Sequence variants of a minibinder against an HTH hxlR-type domain-containing protein

The target is an HTH hxlR-type domain-containing protein from Bacillota.

Target sequence: MLASHLKVGIGPPQRLEELKNMKKNEPMTICPCAITIAMLSSKWKILIIRELLKGTCRYRDLREQVFGVSQKMLTQSLKELEADGLVARRVYPEVPPRVEYSLTDDGNSLRPVIQVLDAWGAHYVVEKEPDYVATRLTSTRQKIVG

Starting binder sequence: MSEETRLAMALLAQAIRDVRRDPDNEDANTDVVELAFILAVLGAKTEEADRVLQDAMEIVARQSPVVAGFLRRAYDSR

Predicted complex (target, then binder):
Amino acid sequence: MLASHLKVGIGPPQRLEELKNMKKNEPMTICPCAITIAMLSSKWKILIIRELLKGTCRYRDLREQVFGVSQKMLTQSLKELEADGLVARRVYPEVPPRVEYSLTDDGNSLRPVIQVLDAWGAHYVVEKEPDYVATRLTSTRQKIVG
Amino acid sequence: MSEETRLAMALLAQAIRDVRRDPDNEDANTDVVELAFILAVLGAKTEEADRVLQDAMEIVARQSPVVAGFLRRAYDSR
């Protein structure tokens, strides 16, 4: 087993090290936007972080709330988020064991980024898709009424 | 005023109350942003709609000046 999977939890995020290695023979010119893209490179990671901003989740909660994610992709994305220091995994000694996922301080620091992404998308779809407005109002009303 | 507009205002007012009660309620904070965009795009310019939209922008500005700027632009474009 390679040491890269043993999680040197104090070390820099895996994605950042990959970007640095690609630039060895030239002046360091890592674009900050490229760093963000590397850390959030799949839609599953962004959606998982969005759910975890609401609070700690079990694996099943994430599978239910992240629409369309397969078990394989969810497991892989959580492992990568953990390796990059954005998600913490905690095992409680119950029978059967309870496993929970939460955001680290670095993961929580993405809140303003997620908020801007979500707001931009919301404005875009509300302007462009009248059927979205009607559907969203109906689902929001049902949530409140029961 | 359309039924959609009336519903959007009522739902936004409730989300605002929920955020005021618990500012860390992520679902309510998300609802304030989305419902404010909906109400702004629906275009109502009544005193009540203006009041609710201003309250929404004030709440959002405390957490994200950038998102509040998006809402301000939508508000001004009514």

All structures and outcomes here are computed predictions, with no measurements behind them.

1. The binder change E4->Y is predicted to be deleterious relative to the starting design, which serves as the first parent. In helix 1, E4 rests against target L137. A tyrosine could in principle cover a leucine well, but the variant cannot be placed reliably on the target, so the contacts offer no explanation. E4 is retained.

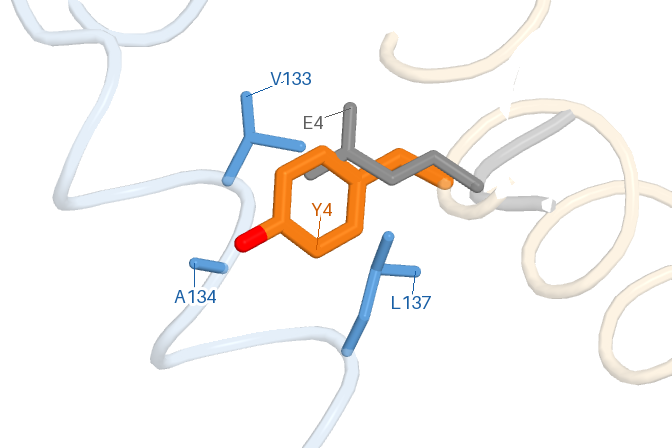
Binder E4->Y near target V133, A134 and L137, with the old side chain in gray, the new one in orange and target residues in blue. Dashes in these pictures mark polar contacts in a single prediction; the description keeps to bonds found in a majority of the models.

2. T30->R, in helix 2, is predicted to be beneficial. The threonine only grazes target R50 and D118, whereas the arginine lies against R50 and hydrogen-bonds to its backbone. Its longer reach may outweigh the cost of bringing a positive charge close to target R50 and K54. This variant becomes the parent.

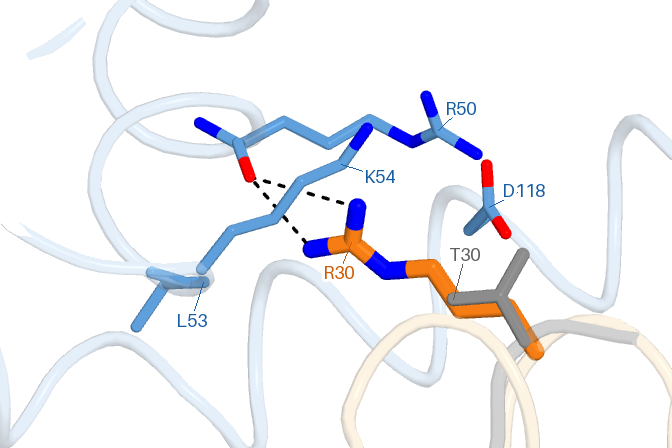
Binder T30->R with target R50, L53, K54 and D118.

3. In helix 4, F70->P is predicted to be strongly deleterious. The parent's phenylalanine covers a hydrophobic patch formed by target V116, A119 and W120, and the variant has no dependable modelled placement. In this parent's binding arrangement the ring probably supplies packing that the much smaller proline cannot replace. The change is set aside.

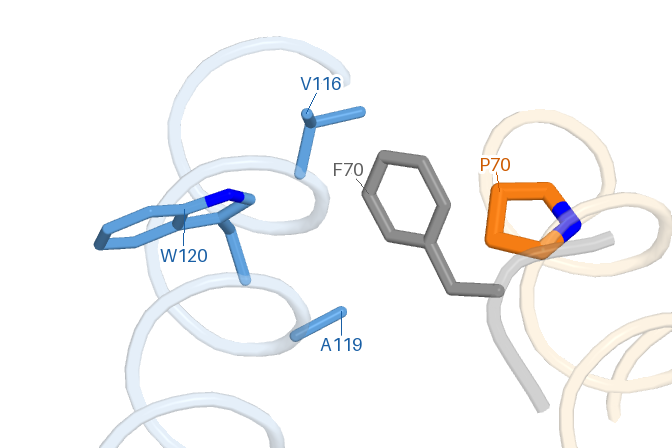
Binder F70->P with target V116, A119 and W120.

4. The conservative change D31->E is predicted to be neutral. From helix 2, D31 forms salt bridges with target R136 and K143. Glutamate keeps the bridge to R136 but not the one to K143, and binder Q14 loses its contact with target I144. The lost interactions appear to matter little here, and the parent stands.

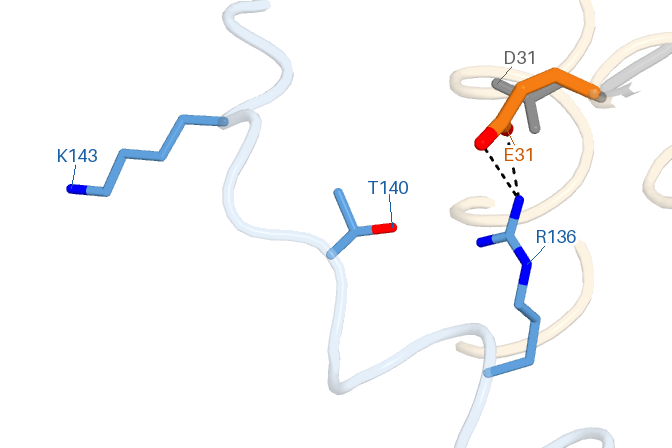
Binder D31->E beside target R136, T140 and K143.

5. E26->I, early in helix 2, is predicted to be beneficial. The glutamate touches target L53 and K54 and pairs with R111; the isoleucine sits against K54, I114 and Q115, and the binder shifts on the target. Binder D24 now meets target R111, including through a backbone hydrogen bond, and binder D27 gains a salt bridge to target R50. In exchange, binder Q14 and D27 stop packing against target I144 and K54, respectively, and binder R30 loses its hydrogen bond to the R50 backbone. A branched hydrophobic side chain plausibly suits the surface around I114, although the benefit could also come from the wider rearrangement. The change is carried forward with R30.

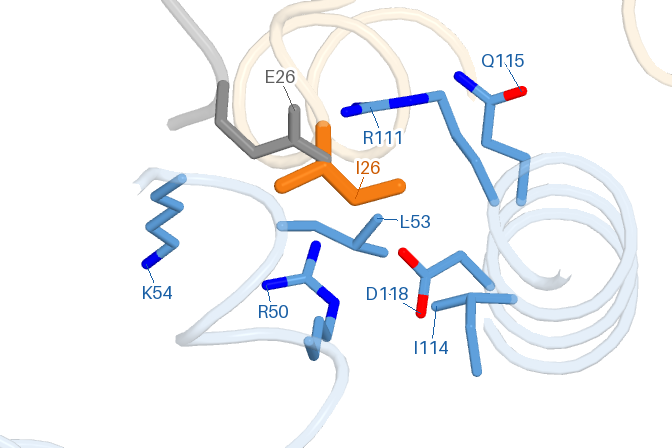
Binder E26->I among target R50, L53, K54, R111, I114, Q115 and D118.

6. Reversing a charge in helix 1 with E3->K is predicted to be neutral. E3 makes only marginal contact with target R141, and the lysine has no consistent partner, although binder R30 gains contact with target R50. Position 3 seems too peripheral for its charge to matter, and the parent is kept.

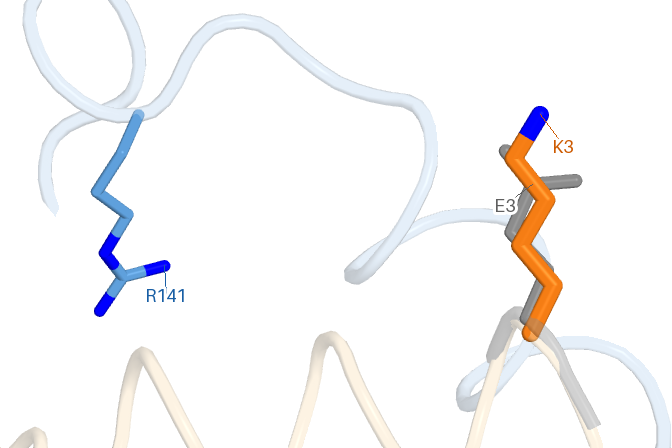
Binder E3->K with target R141.

7. R30->Q is predicted to be strongly deleterious. In the current parent, R30 lies against target D118 and near the like charge of target R50. Glutamine keeps the D118 contact and hydrogen-bonds to R50. Elsewhere, binder F37, V67 and F70 gain contacts with target A122, V116 and W120, respectively, while binder D24 separates from target R111 and binder I26 from target I114. Those losses may contribute, as may the removal of a positive charge beside D118. The parent keeps R30.

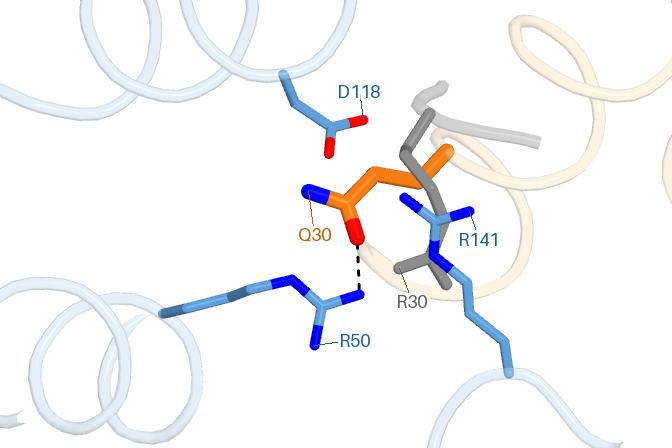
Binder R30->Q with target R50, D118 and R141.

8. The loop change P23->H is predicted to be neutral. Proline and histidine both just brush target Q115, so the new side chain adds no substantial interaction, and the loop appears to tolerate losing the rigidity of proline. The change is not adopted.

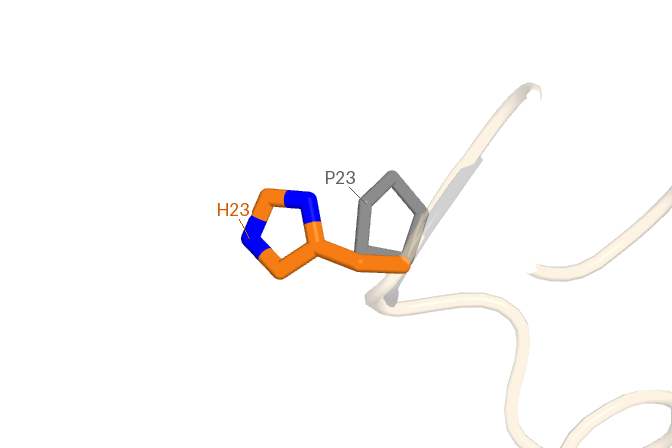
Binder P23->H, with no target residue near enough to be drawn.

9. R30->P is predicted to be strongly deleterious. It removes the arginine that rests on target D118, and no reliable complex emerges for the variant. Proline lacks a backbone amide hydrogen and may distort helix 2, but glutamine also fares poorly here, so losing the arginine may be sufficient cause. The parent is unchanged.

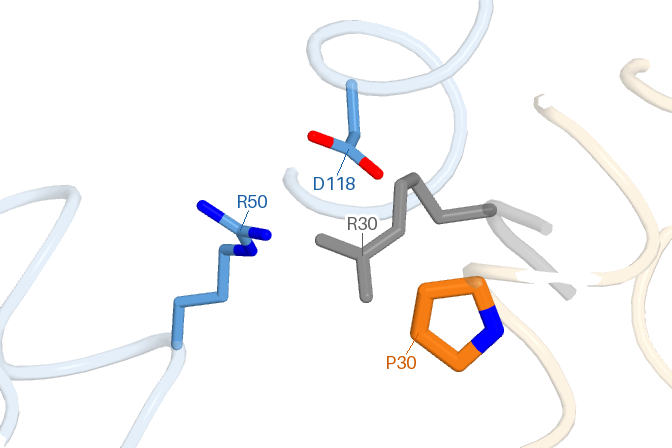
Binder R30->P beside target R50 and D118.

10. F70->P, now made in the parent carrying I26, is predicted to be strongly beneficial. Here F70 contacts target H123 rather than the V116, A119 and W120 patch, and proline preserves that contact. Binder N29 comes to rest against target Q115, binder Q63 gains a backbone hydrogen bond to the same residue, and binder F37 loses contact with target E127. The parents in this trial and trial 3 differ only at position 26, so the effect of proline depends on that residue. A likely reading is that the shift accompanying I26 relieves the ring of its earlier role, letting proline favor a closer fit around Q115. This variant becomes the parent.

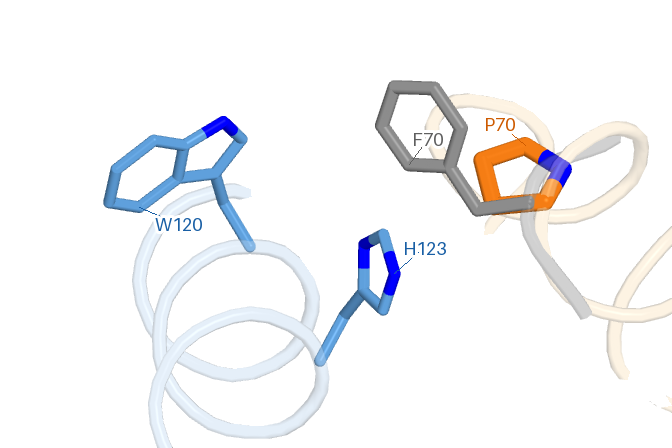
Binder F70->P with target W120 and H123.

11. In the new parent, R30->N is predicted to be strongly deleterious. Asparagine still touches target D118 and removes the like-charge approach to target R50, so the contacts alone do not explain the result. As with glutamine, an uncharged amide may be a poor substitute for a long cationic side chain next to an aspartate. R30 stays.

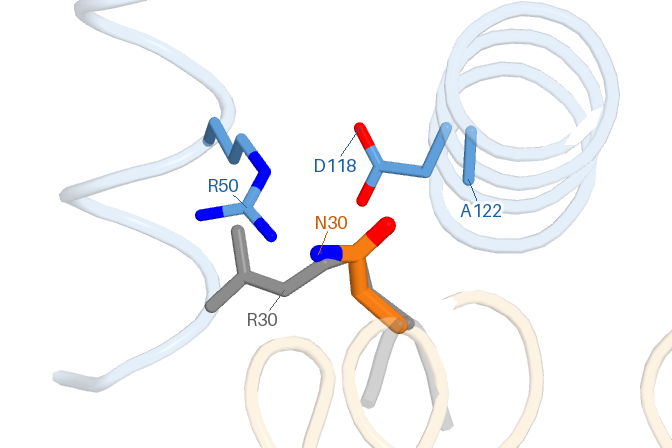
Binder R30->N with target R50, D118 and A122.

12. Enlarging a helix 1 side chain with A8->F is predicted to be neutral. Alanine contacts target L137, and phenylalanine reaches R136 as well. Binder L7 moves from target L137 and R141 to T140, which binder L11 leaves, while binder V67 gains contact with target H123. The ring seems to redistribute packing without improving it, and A8 is retained.

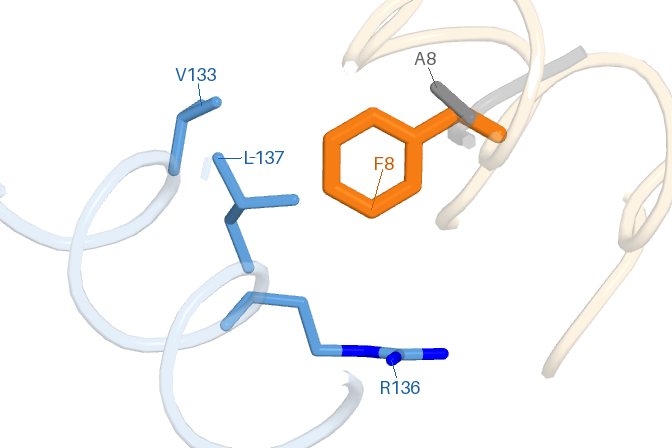
Binder A8->F near target V133, R136 and L137.

13. L42->F, in helix 2, is predicted to be strongly deleterious. Leucine sits against target V133, whereas phenylalanine finds no stable contact. The binder shifts, losing the contact between its L7 and target L137 and the backbone hydrogen bond between its Q63 and target Q115. Both side chains are hydrophobic, which suggests that the size or shape of the ring is the problem. The parent keeps L42.

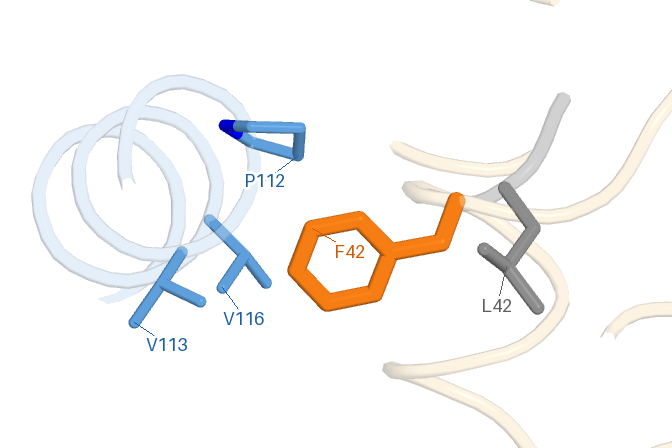
Binder L42->F with target P112, V113 and V116, the old binder superimposed on the new pose.

14. The helix 1 change L7->Y is predicted to be neutral. Leucine contacts target L137 and R141; tyrosine keeps only L137. Target R141 now forms a salt bridge with binder E34 but also approaches the like charge of binder R30, and binder L11 loses contact with target T140. These gains and losses may roughly cancel. The change is not carried forward.

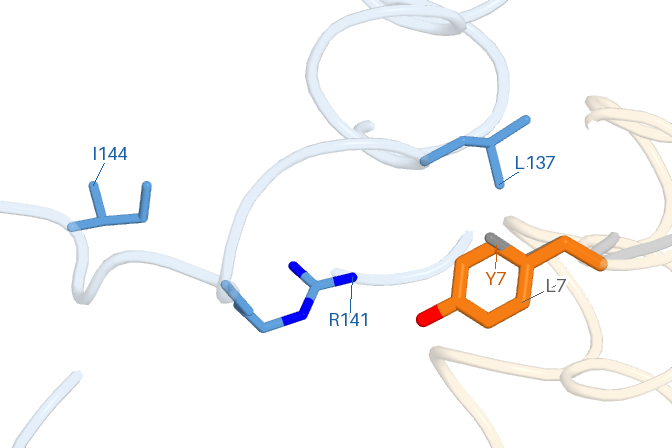
Binder L7->Y with target L137, R141 and I144.

15. R30->Y is predicted to be strongly deleterious. The arginine beside target D118 and R50 gives way to a rigid, uncharged ring, and the variant's position on the target is too uncertain to assign contacts. The result fits the other replacements of R30 and suggests that bulk alone cannot stand in for arginine. The parent stands.

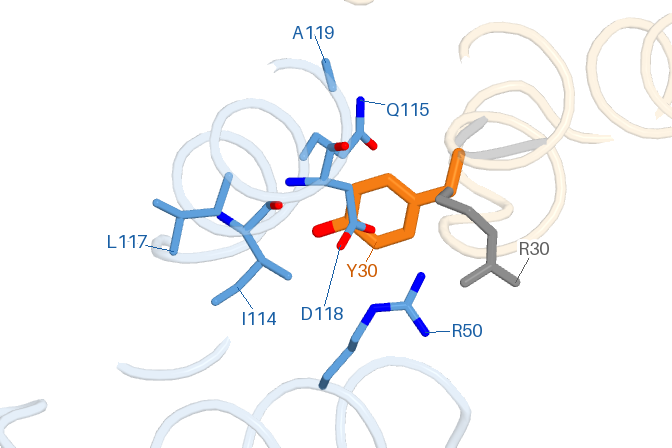
Binder R30->Y superimposed on the parent's pose, with target R50, I114, Q115, L117, D118 and A119.

16. E34->T, in the middle of helix 2, is predicted to be strongly deleterious. Glutamate lies against target A122, Y132 and R136, with a hydrogen bond to Y132 and a salt bridge to R136. Threonine retains only packing against Y132, and a new contact between binder R30 and target R50 does not compensate. The site probably needs the reach and negative charge of glutamate, though this change does not separate the two. E34 is retained.

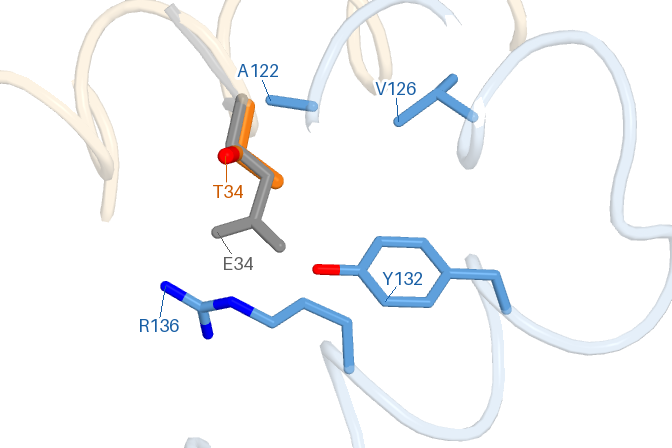
Binder E34->T with target A122, V126, Y132 and R136.

The best design in the series is the trial 10 variant, E26->I + T30->R + F70->P. Relative to the start, this combination is predicted to be strongly beneficial, and its interface is modelled with confidence.

Final binder sequence: MSEETRLAMALLAQAIRDVRRDPDNIDANRDVVELAFILAVLGAKTEEADRVLQDAMEIVARQSPVVAGPLRRAYDSR

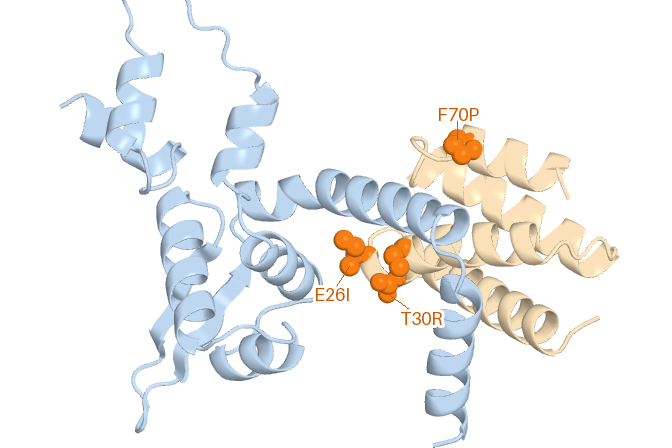
The whole final complex, with the target in pale blue, the binder in pale orange and side chains that differ from the start as orange spheres.

The predictions favor an interface carried by binder helix 2. Position 34 favors glutamate, which reaches target Y132 and R136. Position 30 favors arginine beside target D118, despite the nearby target R50; it ranks above threonine and far above glutamine, asparagine, proline and tyrosine. Position 26 favors isoleucine over glutamate near target I114 and Q115, and position 42 favors leucine against target V133. Acidic residues at binder positions 27 and 31 pair with basic target side chains, with either aspartate or glutamate tolerated at 31. Binder V33, F37 and I38 add hydrophobic contact across target A119, H123, V126 and V133, although no trial varies them.

Outside helix 2, the predictions favor proline at binder position 70 against target H123, but only in the arrangement seen with I26. Helix 1 covers target L137 and accepts an aromatic residue at position 7 or 8 without gain, while the changes at peripheral positions 3 and 23 make little difference. For predicted binding, the changes to avoid are replacing R30, trading E34 for a short uncharged residue, placing phenylalanine at 42 or tyrosine at 4, and substituting proline for F70 while its ring still covers target V116, A119 and W120.